Designing a minibinder for a Flavobacterium lipocalin-like protein

The target is a lipocalin-like domain-containing protein from Flavobacterium, or possibly one domain of it: MRTTVLIILFYASVFGQKTENQIISFDGIYETKCDYANDEDEEKSFLRFYPNNKVISVVTECDATVSDLKSWFNMKMEYLSVGNYEINGRKILFSTTSVTGTVKYRGRITKKGILKLKIESLINGFKHREKYQFVKVVNLE

The starting binder is a helical miniprotein of 74 residues: MADRLTIEEVLAEVARIIRRRGSAGEIEQARRIGLEALISQASAGRPFSEDQLDFLTREQRRELLRRRREFRRR

Predicted complex (target, then binder):
């Protein structure tokens, strides 16, 4: 009986290990800002981070809302571009991969919670920089 | 059973042709086939990922996003 109680107390101690991942938010989606003055670049990129170190990448048109995307950000979807992220201080590093290829991301999370990322496509070698802002989404799966 | 390729299977084959550095004609045809597969993906209400759009020329990317917006307005 005493041994079972000690095992339960060890489980409770493990619950307290969330503090280092607080700089990235899990109850929503990170999105880029669209420049409507230039229709040629009218796409919006989305990233969703999970506590299990998974990240999902989605791209769609600028007038899609985060609510419209809610069903798409689901680890059960087989066609998603998925990867694992690492955070070291304010630095973040990850790649996302699907059957079509891999995109690499590196950068930092600002104190205001903005993701500043350098992005490299391994499909075409193109490199660019993006800022992602967080949007909270209720009932995200 | 007569199997049709899934969108994912088509896109994987397109990616393989491009990585293999096929002839200019093979790459052009692969991009066209990939665009049609991505249009089908959009008509099914599915989003894209960065890697999927990176196959396309800039003109093809614009066409894909235009078609996506049309499907959403229905």
């Amino acid at each position: 009986m005493r041994t079972t109680v000690l095992i339960i107390l060890f489980y409770a101690s493990v619950f307290g290990q969330k503090t280092e991942n607080q700089i990235i938010s899990f109850d929503g989606i990170y999105e880029t800002k669209c420049d409507y003055a230039n229709d040629e670049d009218e796409e919006k990129s989305f990233l969703r981070f999970y506590p299990n170190n998974k990240v999902i990448s989605v791209v769609t048109e600028c007038d899609a809302t985060v609510s419209d995307l809610k069903s798409w950000f689901n680890m059960k979807m087989e066609y998603l571009s998925v990867g694992n992220y690492e955070i070291n201080g304010r630095k973040i590093l990850f790649s996302t991969t699907s059957v079509t290829g891999t995109v690499k991301y590196r950068g930092r999370i600002t104190k205001k919670g903005i993701l500043k990322l350098k992005i490299e496509s391994l499909i075409n070698g193109f490199k660019h920089r993006e800022k992602y802002q967080f949007v909270k989404v209720v009932n995200l799966e | 059973m007569a199997d049709r390729l899934t969108i994912e299977e088509v896109l994987a084959e397109v990616a393989r042709i491009i990585r293999r550095r096929g002839s200019a004609g093979e790459i052009e045809q692969a991009r066209r086939i990939g665009l049609e597969a991505l249009i089908s993906q959009a008509s099914a209400g599915r989003p894209f990922s960065e890697d999927q759009l990176d196959f396309l020329t800039r003109e093809q990317r614009r066409e894909l996003l235009r078609r996506r917006r049309e499907f959403r307005r229905r």

The site centers on target strands carrying Val59, Ser81 and Val103. Around them lie the target's aromatic Trp72 and Tyr79, loops bearing Thr100 and Ile123, and an acidic patch that includes Glu43 and Glu61. The binder meets this surface with helices 1, 3 and 4 and a central loop leading into helix 3.

All structures and binding changes here are computed predictions, with none measured in an experiment. In each round, a script makes several swaps in the working design, meaning the best binder so far.

1. Assume Phe48Tyr/Phe55Tyr/Arg62Trp is introduced. The binder's Phe48 pairs backbones with target Val59, Phe55 rests on target Thr100, and Arg62 grazes target Glu40. Is binding predicted to drop? Yes, so the starting design stays. The tyrosines repeat the old contacts, while Trp62 finds no steady partner. The added hydroxyls may be costly to strip of water when they gain no bond to the target.

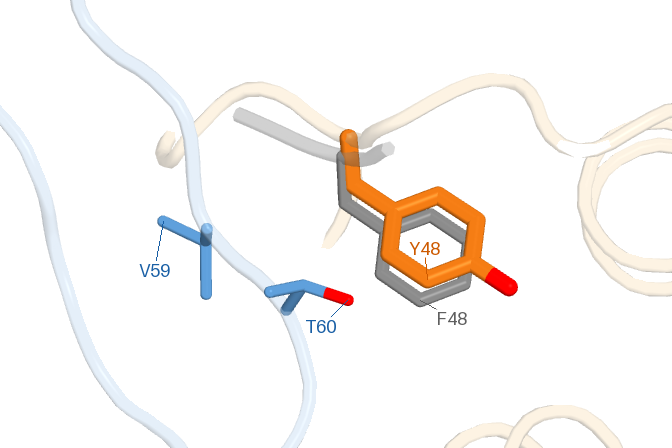
Phe48Tyr is shown beside target Val59 and Thr60, with the old side chain gray, the new one orange and target residues blue. Each close-up shows one of several predicted models, with close polar atoms joined by dashes; the discussion ignores those that don't recur across predictions.

2. The binder's loop residue Arg46 lies against target Tyr79, and Leu53 in helix 3 against target Val59. In what direction, if any, would Arg46Phe/Leu53Met move predicted binding? Upward, and both swaps enter the working design. Phe46 spreads across target Met77, Glu78 and Tyr79, while Met53 keeps the valine contact. The ring's broader packing plausibly outweighs a hydrogen bond lost between binder Arg19 and target Thr100, though either swap could be responsible.

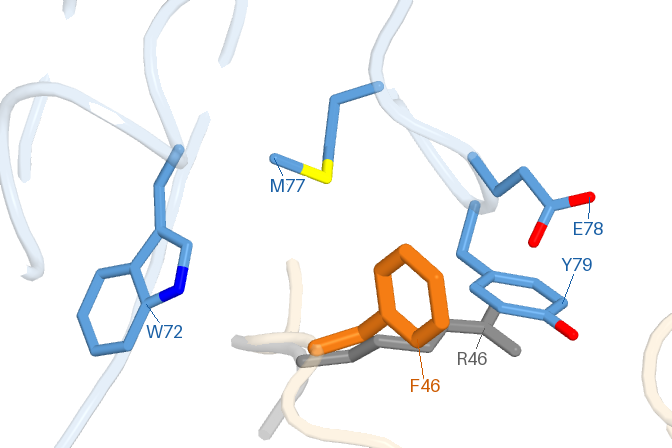
Arg46Phe is shown with target Trp72, Met77, Glu78 and Tyr79.

3. Binder Leu11 touches target Thr100, Phe46 covers target Met77 through Tyr79, and Leu65 meets target Glu43, Thr60 and Glu61. Good or bad for binding: Leu11Val/Phe46Tyr/Leu65Gln? Very bad, by prediction, and the swaps are discarded. All three positions keep their partners, and Gln65 even adds a hydrogen bond to the backbone of target Glu61. The contacts do not explain this loss.

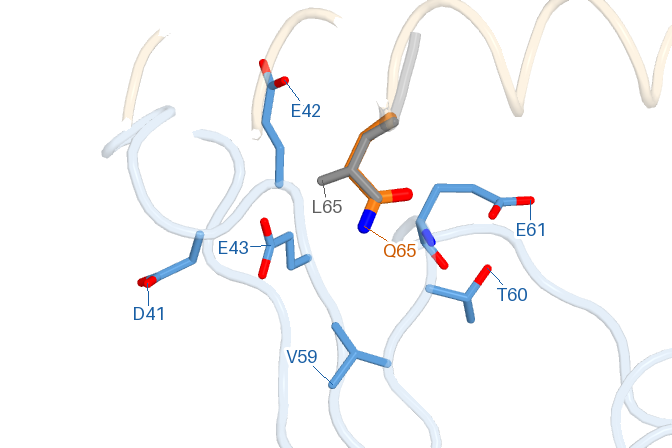
Leu65Gln is shown among target Glu43, Thr60 and Glu61.

4. Binder Ala15 sits on target Thr100, Ser49 brushes target Ser81 and Ser98, and Arg72 forms salt bridges with target Glu61, Asp63 and Asp68. Does Ala15Gly/Ser49Thr/Arg72Lys lose or gain affinity relative to the working design? It gains predicted affinity and is carried forward. Thr49 settles against both serines, Gly15 makes only glancing contact, and Lys72 keeps just the bridge to target Glu61. Binder Leu11 gains a backbone hydrogen bond to target Thr100, and Ile18 reaches target Ile123. Threonine's extra methyl and a reseated helix 1 may both help.

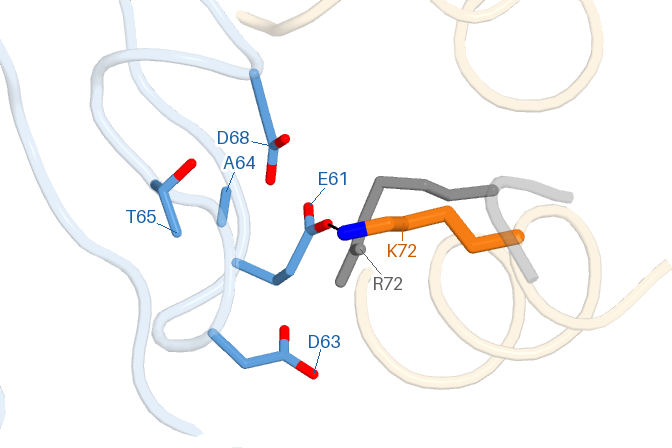
Arg72Lys is shown with target Glu61, Asp63 and Asp68.

5. Binder Arg19 hydrogen-bonds to the backbone of target Thr100, Asp54 bonds to target Ser121 and Asn124, and Arg61 skims target Glu43. Does Arg19Lys/Asp54Glu/Arg61Phe compromise binding? Yes, predicted binding weakens, so nothing is kept. Lys19 pairs backbones with target Ile123, Phe61 leans on target Glu43, and Glu54 trades the aspartate's bonds for contact with target Phe126. Glutamate may be too long to bond with the serine.

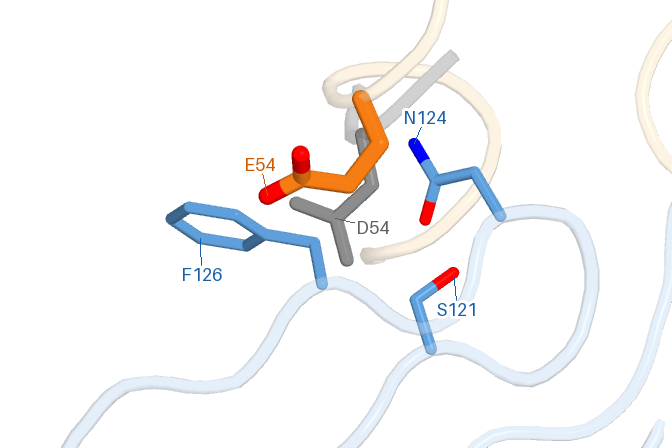
Asp54Glu is shown with target Ser121, Asn124 and Phe126.

6. Suppose the binder takes Leu11Gln/Thr49Leu/Asp54Tyr. Its Leu11 bonds through the backbone to target Thr100, Thr49 fits against target Ser81 and Ser98, and Asp54 bonds to target Ser121 and Asn124. Is binding predicted to fall? Yes, sharply, and the working design stands. Gln11 loses the backbone bond, Leu49 shifts to target Leu80, and Tyr54 bonds to target His128 while touching its neighbors. The tyrosine's wider reach apparently cannot make up for the contacts given up.

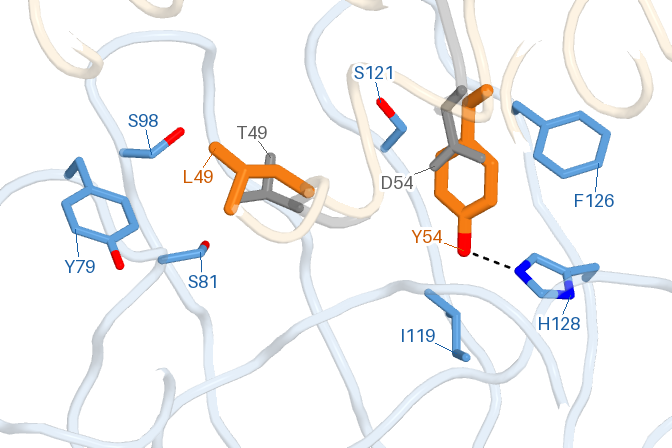
Asp54Tyr and Thr49Leu are shown with target Ser81, Ser98, Ser121 and His128.

7. Binder Arg19 engages target Thr100 and Ile123, while Thr49 rests on target Ser81 and Ser98. Which way, if any, would Arg19Glu/Thr49Tyr move predicted binding? Far downward, so both swaps are dropped. Glu19 has no lasting contact. Tyr49 reaches target Val58 and Tyr79 through Ser81, but binder Phe48 stops packing against target Val59. A large ring at 49 may displace the loop, and the charge reversal at 19 may add to the cost.

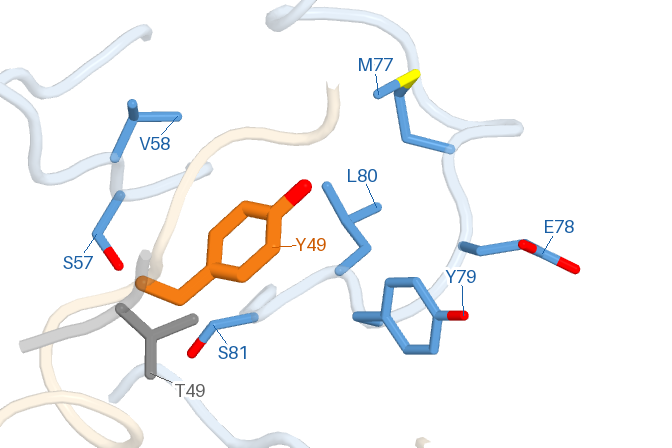
Thr49Tyr is shown with target Val58, Tyr79, Leu80 and Ser81.

8. Binder Phe48 holds target Val59 through both packing and a backbone bond, and Arg68 hydrogen-bonds to target Thr60 and pairs charges with target Glu61. Is Phe48Asp/Arg68Asn good or bad for binding? The prediction is very bad, and the variant is set aside. The binder cannot be placed reliably, so its new contacts are unknown. Removing a central ring while making the binder more negative near an acidic surface is a plausible cause.

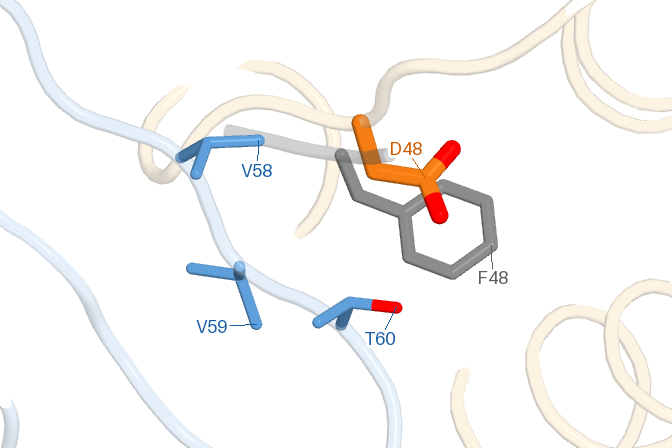
Phe48Asp is shown with target Val58, Val59 and Thr60.

9. Binder Leu11 bonds to target Thr100, Met53 spans target Glu43 and Val59, and Leu65 lies along target Asp41 through Glu43 and Glu61. Would Leu11Gln/Met53Ile/Leu65Phe lose or gain affinity? It loses a great deal of predicted affinity and is not kept. Gln11 only grazes the target, Ile53 retains just target Val59, and Phe65 moves off target Asp41 and Glu42 toward Thr60. Contacts loosen in several helices, so the blame may be shared.

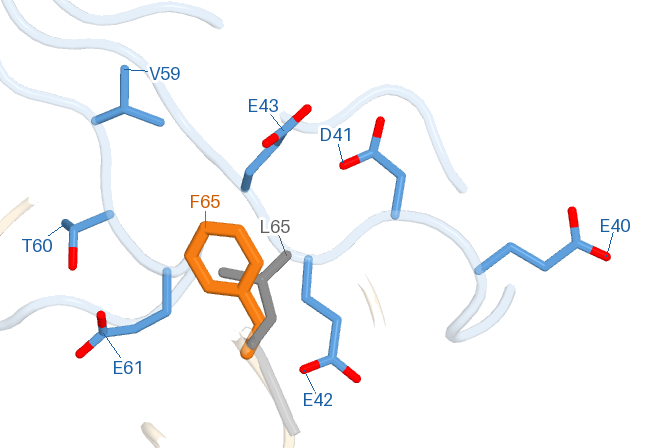
Leu65Phe is shown with target Asp41, Glu43, Thr60 and Glu61.

10. Binder Arg21 touches target Asn124, while Arg68 and Lys72 both form salt bridges with target Glu61. Would Arg21Tyr/Arg68Tyr/Lys72Met compromise binding? Yes, severely in the prediction, leaving the working design unchanged. Tyr21 and Met72 lack stable partners, and Tyr68 touches target Glu61 without balancing its charge. Losing positive charges over the acidic patch likely matters, despite a new bridge from binder Arg61 to target Glu43.

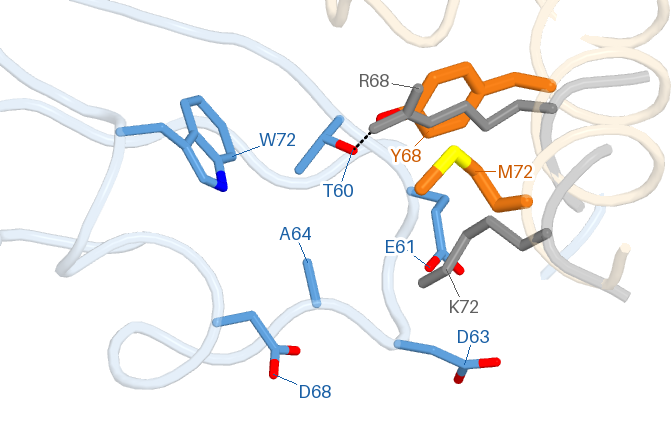
Arg68Tyr and Lys72Met are shown with target Thr60, Glu61, Asp63 and Asp68.

11. Assume Gln41Glu/Phe46Met/Leu65Met is made. Binder Gln41 and Phe46 share target Tyr79, Phe46 also meets target Met77, and Leu65 lines the acidic patch. Is binding predicted to drop? Yes, steeply, and the swaps are discarded. Glu41 disengages, Met46 turns to target Trp72, and Met65 stays on the patch. Leaving target Tyr79 may be costly, as may the lost packing between binder Phe48 and target Val59.

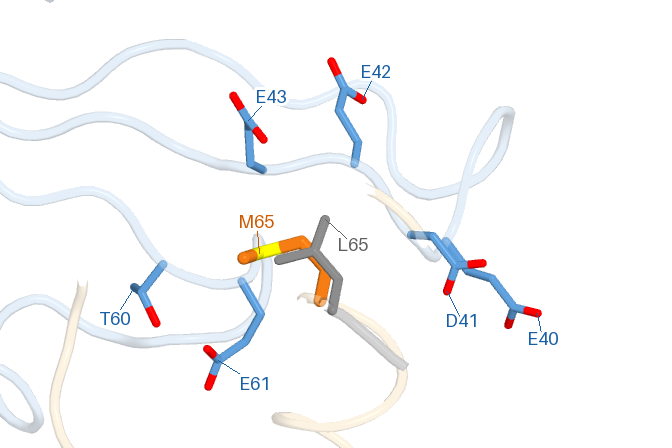
Leu65Met is shown with target Asp41, Glu43, Thr60 and Glu61.

12. Binder Glu8 touches target Tyr79 and the like-charged Glu78, Asp54 bonds to target Ser121 and Asn124, and Leu65 lines the acidic patch. In what direction, if any, would Glu8Gln/Asp54Asn/Leu65Ile move predicted binding? Upward, and all three join the working design. Gln8 adds contact with target Val99, Asn54 keeps the serine bond and meets target Phe126, and Ile65 retains leucine's partners. Binder Arg61 also bridges to target Glu43. Shedding negative charge probably suits this acidic site, although no swap is tested alone.

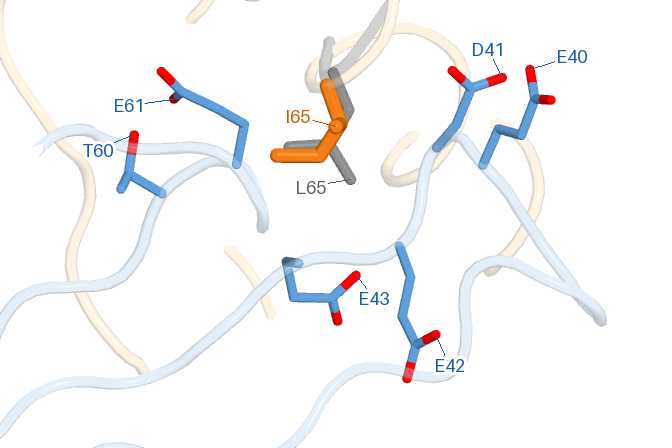
Leu65Ile is shown with target Asp41, Glu42, Glu43 and Glu61.

13. Binder Glu50 hydrogen-bonds to target Ser45 while lying across target Val59 and Val103, and Arg61 pairs with target Glu43. Good or bad for binding: Glu50Asp/Arg61Phe? Bad, as modelled, so neither is adopted. Asp50 bonds to target His128 instead and leaves target Val59. Phe61 touches the acidic patch but cannot form a salt bridge, and binder Arg58 and Arg62 lose theirs to target Asp39. Shorter reach and weaker charge pairing could each contribute.

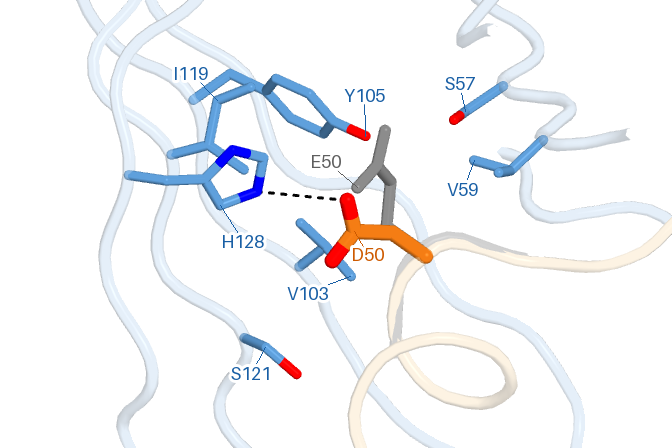
Glu50Asp is shown with target Val59, Val103 and His128.

14. Binder Pro47 nestles against target Val58 and Trp72, Asp51 bonds to the backbone of target Gly101, and Gln52 bonds to target Thr100. Does Pro47Gln/Asp51His/Gln52Thr lose or gain affinity? The predicted loss is large, and the working design stays. Gln47 makes a backbone bond to target Trp72 as binder Gly45 loses its own, His51 moves to target Tyr79 and Ser81, and Thr52 scarcely reaches target Thr100. Helix 3 seems to lose its hold on that threonine's loop.

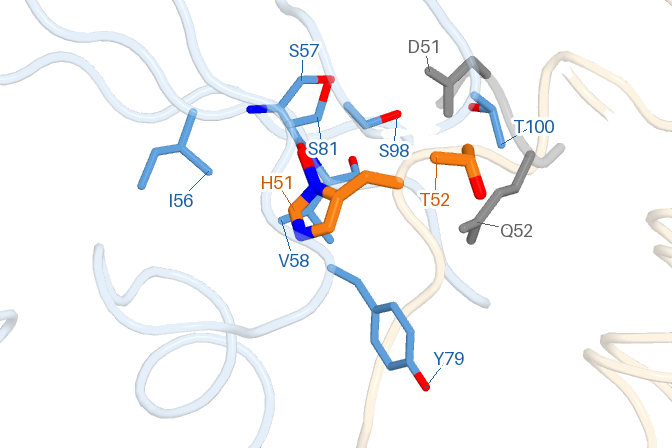
Asp51His and Gln52Thr are shown with target Tyr79, Ser81 and Thr100, with the old binder laid onto the new pose.

15. Binder Phe46 covers target Met75 and Tyr79, Pro47 meets target Val58 and Trp72, and Arg68 bridges to target Glu61. Does Phe46Asp/Pro47Ile/Arg68Gln compromise binding? Yes, computed binding is much weaker, and the variant is dropped. Asp46 hardly contacts the tyrosine, Ile47 adds target Thr60 to proline's partners, and Gln68 hydrogen-bonds to target Thr60 and Glu61. These additions appear insufficient to replace aromatic packing, proline's rigidity and a salt bridge.

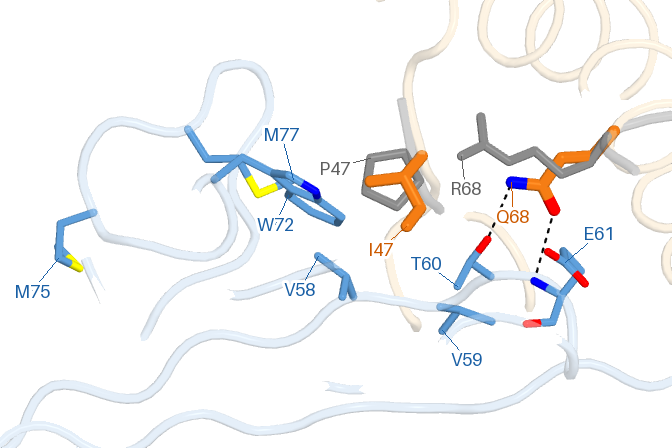
Pro47Ile and Arg68Gln are shown with target Val58, Thr60, Glu61 and Trp72.

16. Suppose Ile18Gln/Phe55Ser/Arg62His is introduced. Binder Ile18 and Phe55 both touch target Ile123, Phe55 also meets target Thr100, and Arg62 bridges to target Asp39 and Asp41. Is binding predicted to drop? No, it stays about level, and the working design is retained. Ser55 makes only light contact and His62 touches target Asp41 without a salt bridge. New hydrogen bonds, from binder Gln18 to target Asn124 and binder Arg19 to target Ile123, may offset the losses.

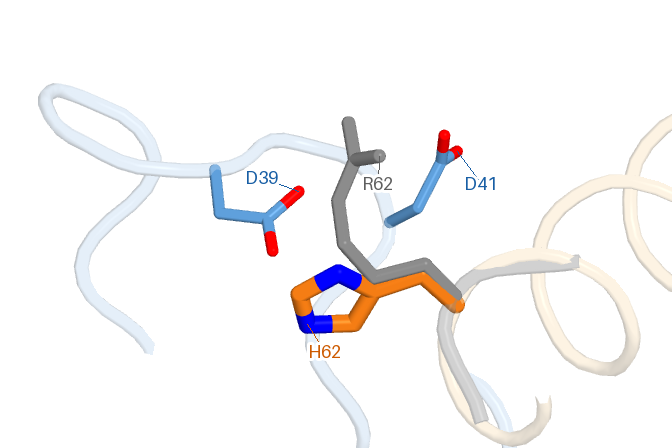
Arg62His is shown with target Asp39 and Asp41.

17. Binder Gln8 lies against target Glu78, Tyr79 and Val99, and Phe55 against target Thr100 and Ile123. Which way, if any, would Gln8Met/Phe55Pro move predicted binding? Downward, so neither swap is kept. Met8 has the same partners, while Pro55 keeps only the isoleucine. Since serine is tolerated at 55 in the previous round, proline's strain on helix 3 is a likelier cause than the missing ring alone.

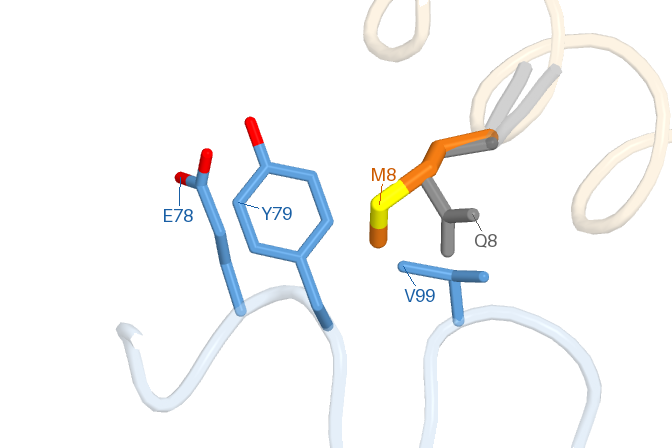
Gln8Met is shown with target Glu78, Tyr79 and Val99.

18. Binder Ala12 touches target Val99, Asp51 bonds to target Gly101, and Ile65 lines the acidic patch. Is Ala12Ile/Asp51Phe/Ile65Arg good or bad for binding? Very bad, the prediction says, and the swaps are discarded. Ile12 and Phe51 pack more widely, and Arg65 bridges to target Glu43. Yet the glycine bond disappears, as do those from binder Leu11, Arg19 and Gln52 to target Thr100. Extra bulk may pry this network apart.

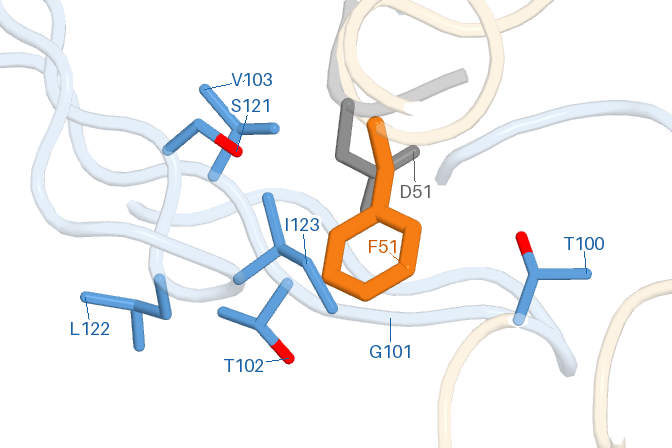
Asp51Phe is shown with target Thr100, Gly101, Val103 and Ile123.

19. Binder Arg62 bridges to target Asp39 and Asp41, Arg66 brushes target Asp41, and Arg69 bridges to target Asp41 and Asp63. Would Arg62His/Arg66Leu/Arg69Pro compromise binding? Yes, predicted binding declines, and the working design stands. His62 hydrogen-bonds to target Glu42, while Leu66 and Pro69 make no persistent contact. Because His62 is tolerated in round 16, suspicion falls on the further loss of charge and on proline disturbing helix 4.

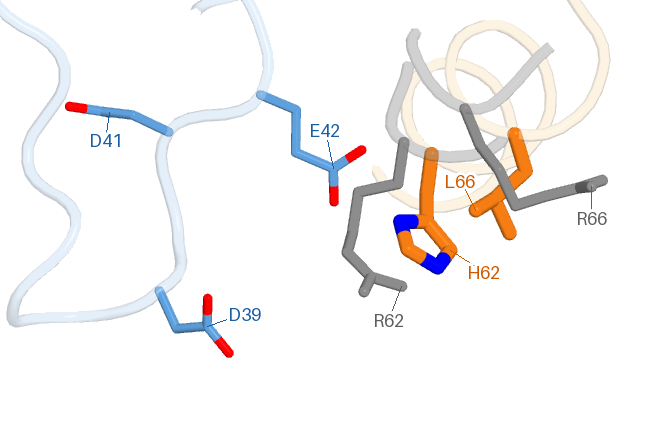
Arg62His and Arg66Leu are shown with target Asp39, Asp41 and Glu42.

The best design overall comes from round 12 and carries Glu8Gln/Ala15Gly/Arg46Phe/Ser49Thr/Leu53Met/Asp54Asn/Leu65Ile/Arg72Lys. It is predicted to bind far better than the start, and its interface is modelled with confidence.

Its sequence is: MADRLTIQEVLAEVGRIIRRRGSAGEIEQARRIGLEALISQASAGFPFTEDQMNFLTREQRRELIRRRREFKRR

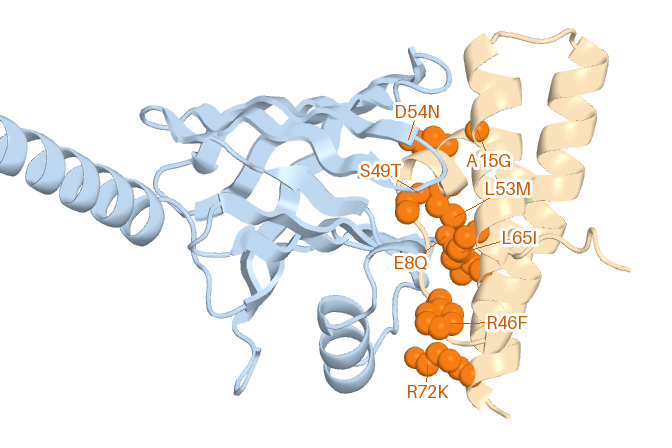
The final complex is shown with the target pale blue, the binder pale orange and side chains that differ from the start as orange spheres.

What does this target want from a binder? Since the swaps come in groups, each preference is an inference. In the binder's central loop, the predictions favor Phe46 against target Tyr79, Pro47 against target Val58 and Trp72, Phe48 paired with target Val59, and a compact threonine at 49. In helix 3, they favor polar side chains with the reach to make specific hydrogen bonds: Glu50 to target Ser45, Asp51 to target Gly101, Gln52 to target Thr100 and Asn54 to target Ser121. Binder Met53 adds packing against target Val59.

In helix 1, the predictions favor a neutral Gln8 beside target Glu78, small residues at 12 and 15, and Leu11 and Arg19 holding target Thr100. In helix 4, they favor positive side chains facing the acidic patch, particularly at 61, 68, 69 and 72, around an isoleucine at 65. Binder positions 18, 55 and 62 appear to allow some variation.

The predictions disfavor combinations that put acids at binder positions 19, 41, 46 or 48, add bulk at 49, 51 or 54, place proline in helix 3 or 4, or strip positive charge from the residues facing target Glu61. Extra packing tends not to improve predicted binding when it costs the existing hydrogen bonds and salt bridges.